The binder covers a surface of bacterial thioredoxin made up of the region around the redox-active cysteine pair, the start of the following helix, and neighbouring loops. It is a 73-residue minibinder that meets this surface with its first and second helices. Every structure and binding outcome described here comes from computation, not from experiment.

The target sequence is: MAGPNTLEFTDENFEAEVEGAGVPVLVDFWAEWCGPCQMLGPVIDELATDFNDRARVGKLDFDAAPQTAARFGVHSIPTVILFHEGKEVDRIVGLRPKADYQKRLEALLASA

The starting binder sequence is: SFIAELELILLQFEGTLANTIDLFEMLIEALRENGPDNEADQRAFQQQVRSFGKMVDHFARRLERAVERELAQ

In silico complex, binder last:
Amino acid sequence: MAGPNTLEFTDENFEAEVEGAGVPVLVDFWAEWCGPCQMLGPVIDELATDFNDRARVGKLDFDAAPQTAARFGVHSIPTVILFHEGKEVDRIVGLRPKADYQKRLEALLASA
Amino acid sequence: SFIAELELILLQFEGTLANTIDLFEMLIEALRENGPDNEADQRAFQQQVRSFGKMVDHFARRLERAVERELAQ
């Protein structure tokens, strides 16, 4: 279950919510059957809370949003993609410590 | 195409399996460091074994459905 500040991204809302955002966006590509994804889930929820109002942080279900997954060539999960000004600027494949995601988001906010 | 679909499913399985193996290695190291009797580490490992089964089943079902669609044509 996603935390209260964690957004849900879908094939239907991706353009508006991610590509149309005025702040950096972090997208966690995940699936229910993916163990490492489930371990990353709470970390993503913490990031969503930590960066509330400064960045959009959300999850995209790999099975439910196949068009977006294909569009960005996501072939393994978890994969986290960072967007700035509507464009992919970084990606992290596999489970990493929270600090790795936090550092990247802070760098994008500092470069604004 | 049918072949491209099979190749994509296997590519996705391989990549996700690599992430899963990395997680198992991390959990084994935790058991080694904290002691094999550590109950929280044992439960974390057990949960990932269950998730591993679901992952394999998911990809097996995707392969089977692709073959069934091709056989039905």

In the starting model, the binder's first helix runs past target residues F62, H75, I77, P78, P36 and M39. Its second helix meets target G35 and Q38 and gathers K54, M55, H58 and F59 around target W33. Each candidate is made from the running best and compared with it, and all substitutions are in the binder.

When introduced together, Q12T, N19L and S51A are predicted to improve binding. On the first helix, T12 keeps the contact with target F62 but loses H75. N19 had hydrogen-bonded to the backbone of target I77 and touched P78, whereas L19 lies against S76, I77, V93 and G94. On the second helix, A51 gives up a hydrogen bond to target Q38. Covering a largely nonpolar patch with leucine may outweigh the lost bonds, although the substitutions are not separated here. This candidate becomes the running best.

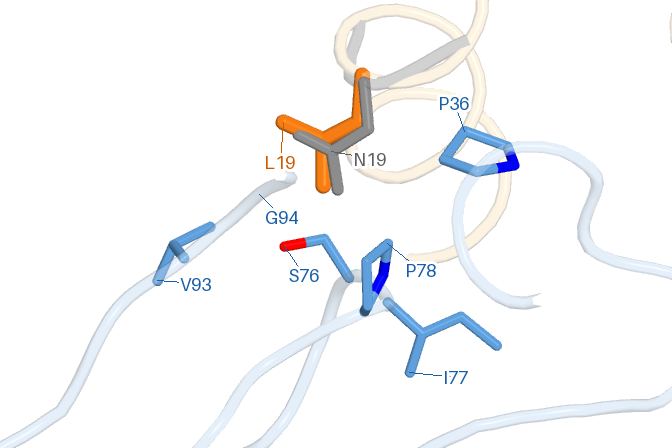
N19L is shown near target I77, V93 and G94, with the old side chain in gray, the new one in orange and target residues in blue. Only one of the repeated predictions is pictured each time, with dashes for its possible hydrogen bonds; a bond that most other predictions lack is treated as absent in the text.

Once T12Q is made, the binder is expected to grip the target about as tightly as the running best does. Glutamine regains target H75 while keeping F62, and binder H58 picks up a hydrogen bond to target D63. Since the reversal matters so little, position 12 probably does not explain the previous gain. T12 stays.

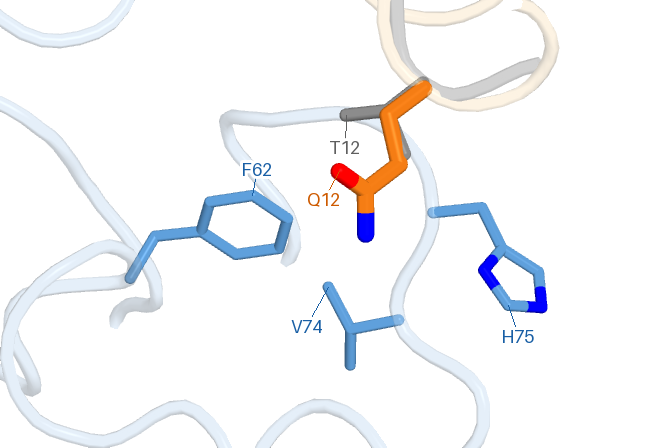
T12Q is shown beside target F62, V74 and H75.

With T16S, L19V and F59Y, predicted binding deteriorates sharply. Binder T16 had touched target W33 and I77 and bonded to the I77 backbone, L19 had covered the adjacent patch, and F59 had rested on W33. The candidate cannot be placed reliably on the target, so its contacts are unknown and no single substitution can be blamed. None is kept.

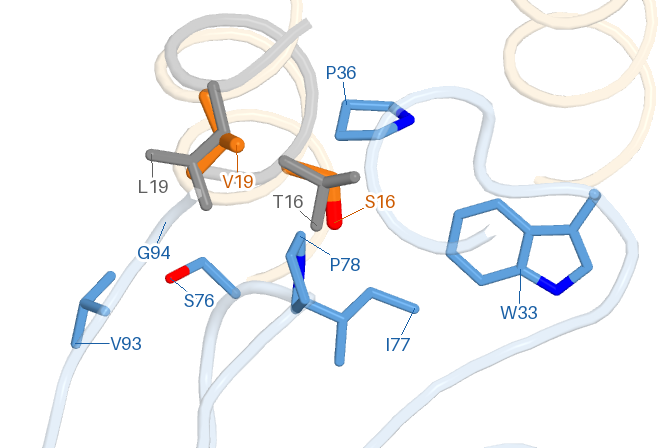
L19V and T16S are shown with target W33, S76, I77 and V93.

L19V alone probably makes a worse binder. Valine touches target P36 and G94 but loses S76, I77 and V93. New contacts nearby, including a hydrogen bond from the binder's G15 backbone to target S76, do not compensate. The shorter side chain apparently cannot span the patch, and leucine remains.

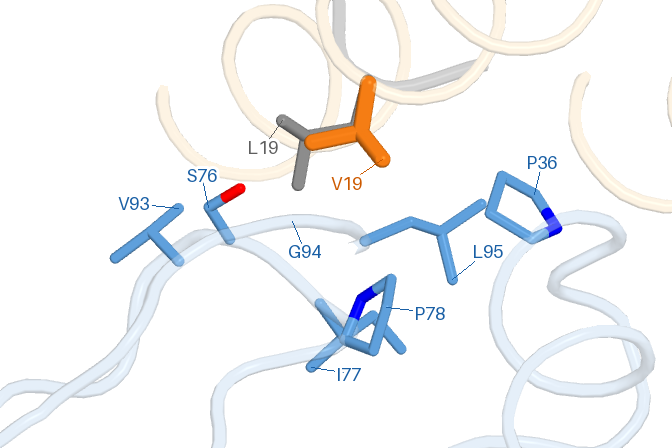
L19V is shown among target P36, I77, V93 and G94.

Introducing L23V raises the binder's predicted affinity. A helical turn beyond position 19, leucine had leaned on target P36 and M39; valine keeps P36 and exchanges M39 for L95. A compact nonpolar group may fit better between these hydrophobic residues. The running best now carries V23.

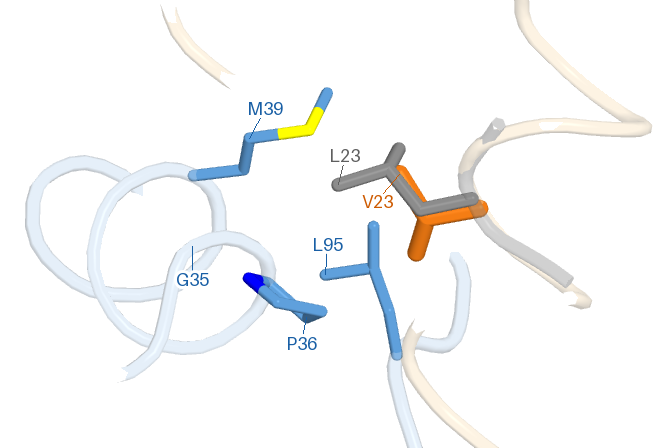
L23V is shown with target P36, M39 and L95.

When introduced into this binder, L11F has no appreciable effect on modelled binding. Both side chains sit early in the first helix and lie against target H75, so the aromatic ring finds no new partner. L11 is retained.

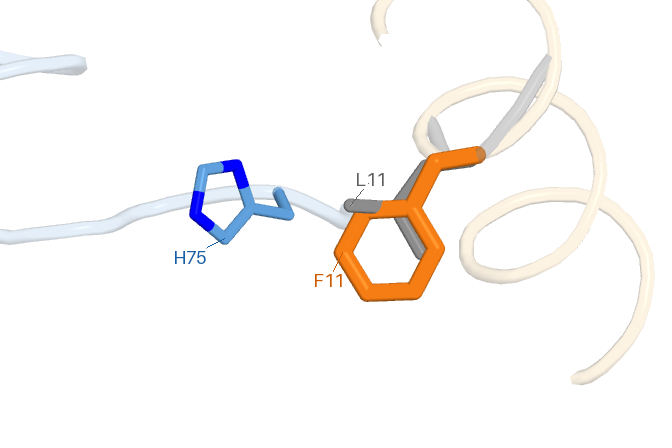
L11F is shown next to target H75.

Once M26K is made, the binder should hold the target about as firmly as before. Methionine, late in the first helix, only grazes target M39 and L95, and lysine only grazes L95. So peripheral a position seems able to tolerate a charge. The running best is unchanged.

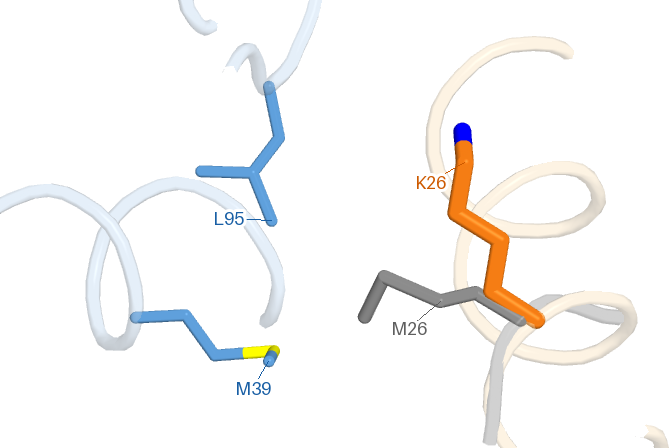
M26K is shown near target M39 and L95.

With G15E, V23G and Q47R, computed binding weakens. On the first helix, E15 merely brushes target H75 and S76, while G23 loses the packing that valine made with P36 and L95. On the second, R47 loses the glutamine's hydrogen bond to target Q38. Binder M26 and L27 pick up target L95 and M39, respectively. Removing the valine side chain is a plausible cost, particularly as glycine also tends to destabilize helices, but it is not isolated. The candidate is set aside.

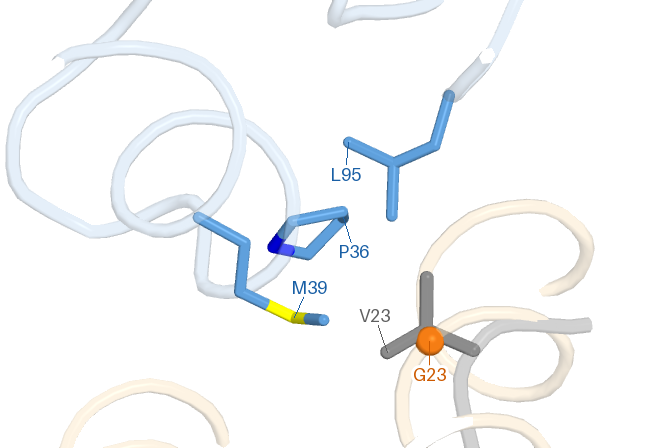
V23G is shown with target P36, M39 and L95.

T16I is likely to give a poorer binder. Isoleucine still touches target W33, but it has no hydroxyl, and both the hydrogen bond and the packing with I77 disappear. Neighbouring contacts rearrange, with binder L11 leaving target H75 and T12 leaving F62. The threonine's bond may therefore help to position the first helix, and T16 is kept.

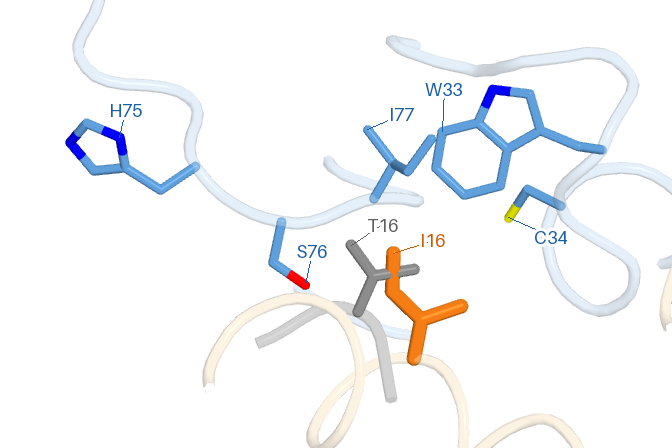
T16I is shown between target W33, S76 and I77.

Introducing F59Y lowers the expected affinity. Both rings, on the second helix, rest against target W33, so the contacts do not explain the loss. The added hydroxyl may be poorly accommodated there. F59 stays.

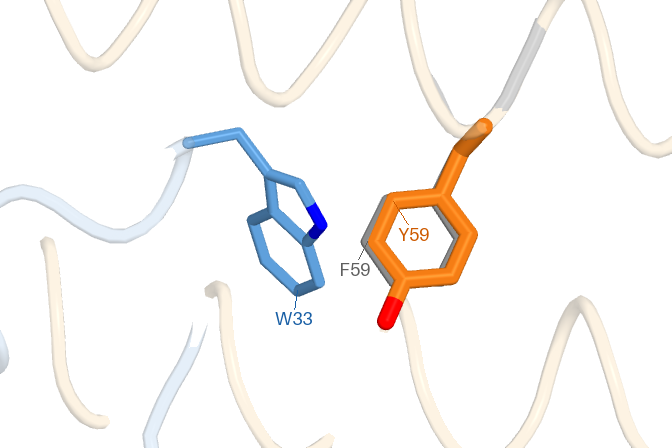
F59Y is shown against target W33.

When introduced into the running best, L19S is predicted to impair binding severely. Serine touches only target P36, abandoning S76, I77, V93 and G94, and binder T16 and V23 lose their packing on target I77 and L95. Together with the milder loss for valine, this suggests that position 19 needs both reach and hydrophobicity. Leucine is retained.

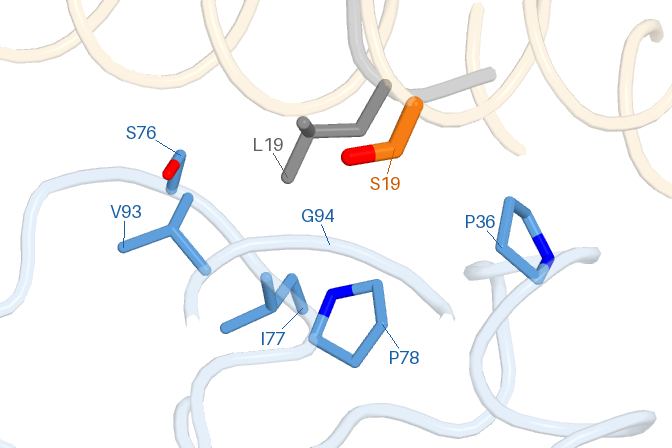
L19S is shown with target P36, I77, V93 and G94.

Once A4E, T16N and L19N are made, the binder is modelled to grip more loosely. Position 4, near the amino terminus, makes no lasting target contact either way. N16 keeps target W33 and the bond to the I77 backbone, but packs against S76 instead of I77. N19 also bonds to that backbone, while losing the leucine's packing. Polar bonding seems a poor replacement for nonpolar coverage, though the individual effects are unresolved. None of these is carried forward.

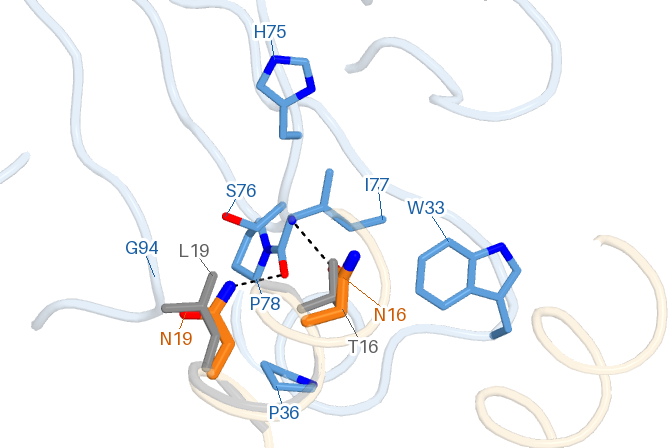
L19N and T16N are shown near target W33, S76 and I77.

With T20N, A51S and M55F, predicted binding declines. N20, on the first helix, touches target P36 as threonine did. On the second, S51 stays marginal without recovering its bond to target Q38, and F55 replaces methionine against W33. The losses appear elsewhere: binder T16 leaves target W33, V23 leaves L95, and Q48 loses its bond to the G35 backbone. The fit may have shifted, but the cause cannot be assigned, and the running best stands.

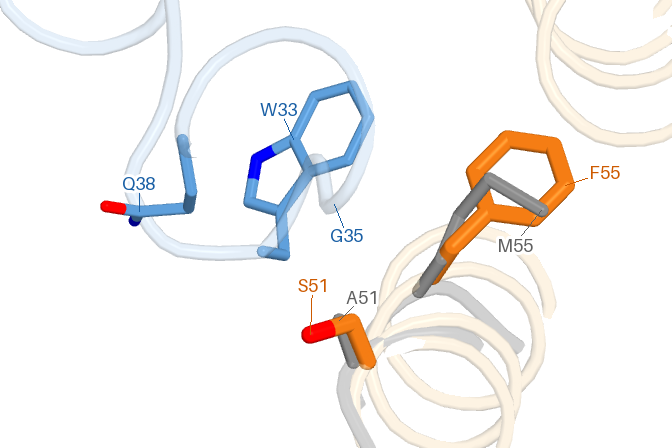
A51S and M55F are shown with target W33, G35 and Q38.

T20S, L27A and M55D together probably make a much worse binder. Previously T20 touched target P36, L27 grazed M39 from late in the first helix, and M55 lay against W33. No dependable bound arrangement emerges for this candidate. A carboxylate in place of methionine beside the tryptophan ring could be costly, although that remains an inference. All are discarded.

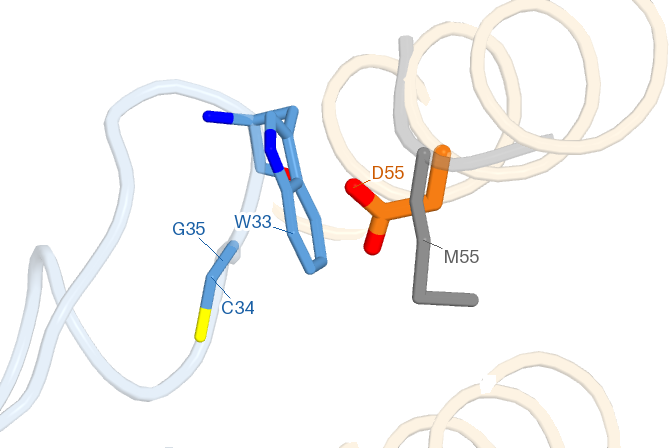
M55D is shown near target W33, C34 and G35, with the variant laid onto the earlier design's pose.

Introducing L8E, L11F and A51F increases the computed affinity. Early in the first helix, E8 skims target H75 as leucine did, and F11 keeps the existing H75 contact. Alanine at position 51 had scarcely reached target W33, G35 and Q38, whereas phenylalanine settles against all of them. With L11F neutral earlier, filling this space is the likeliest explanation, though A51F is not tested alone. This candidate becomes the running best.

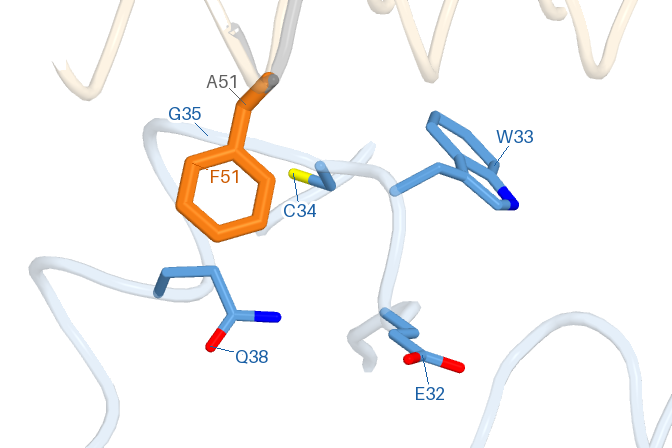
A51F is shown with target W33, G35 and Q38.

When introduced into this design, E8S leaves predicted binding essentially unchanged. The faint contact with target H75 disappears, which suggests that the glutamate contributes little. E8 stays.

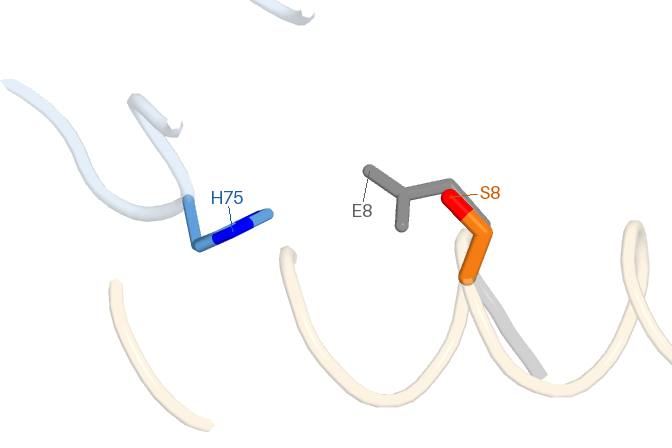
E8S is shown near target H75.

Once T12S, G15T and M55L are made, the binder is expected to hold the target less tightly. S12 exchanges packing on target F62 for a hydrogen bond to the H75 backbone. T15, like glycine, hardly reaches H75 and S76, and L55 still touches W33. Binder T16 also shifts its packing from target I77 to S76. The lost nonpolar contacts may matter, but the substitutions cannot be disentangled, and none is adopted.

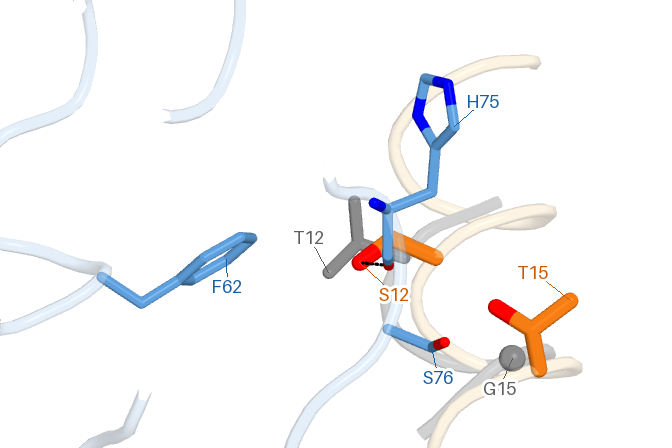
T12S and G15T are shown with target F62, H75 and S76.

The best design overall carries L8E, L11F, Q12T, N19L, L23V and A51F. It is predicted to bind far better than the starting design, and its interface is modelled with confidence.

The final sequence is: SFIAELEEILFTFEGTLALTIDVFEMLIEALRENGPDNEADQRAFQQQVRFFGKMVDHFARRLERAVERELAQ

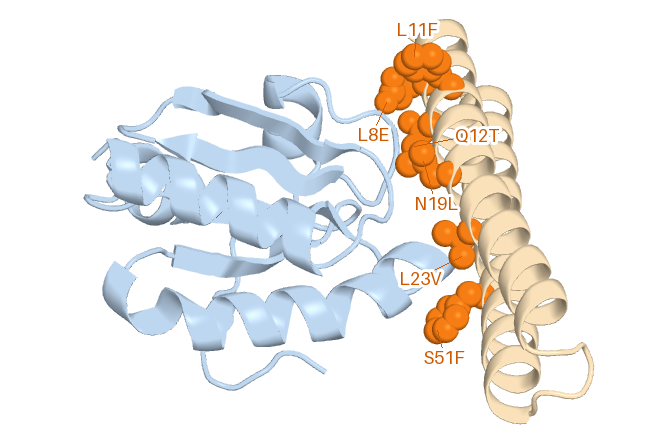
The final complex is shown with the target in pale blue, the binder in pale orange and the side chains that differ from the start as orange spheres.

On the first helix, the predictions favor leucine at position 19 to cover target S76, I77, V93 and G94, and a compact valine at 23 against P36 and L95. They favor threonine at 16, which combines packing with a hydrogen bond to the target's I77 backbone. On the second helix, they favor surrounding target W33 with F51, K54, M55, H58 and F59, while Q48 bonds to the G35 backbone and H58 to W33 and D63. The evidence for F51 and M55 comes only from combined substitutions, and Q48, K54 and H58 are never varied. Positions 8, 11, 12 and 26 tolerate the single substitutions tried. The predictions argue against shortening the side chain at 19 or making it polar, replacing T16 with isoleucine, and adding a hydroxyl to F59; less certainly, they also disfavor glycine at 23 and aspartate at 55.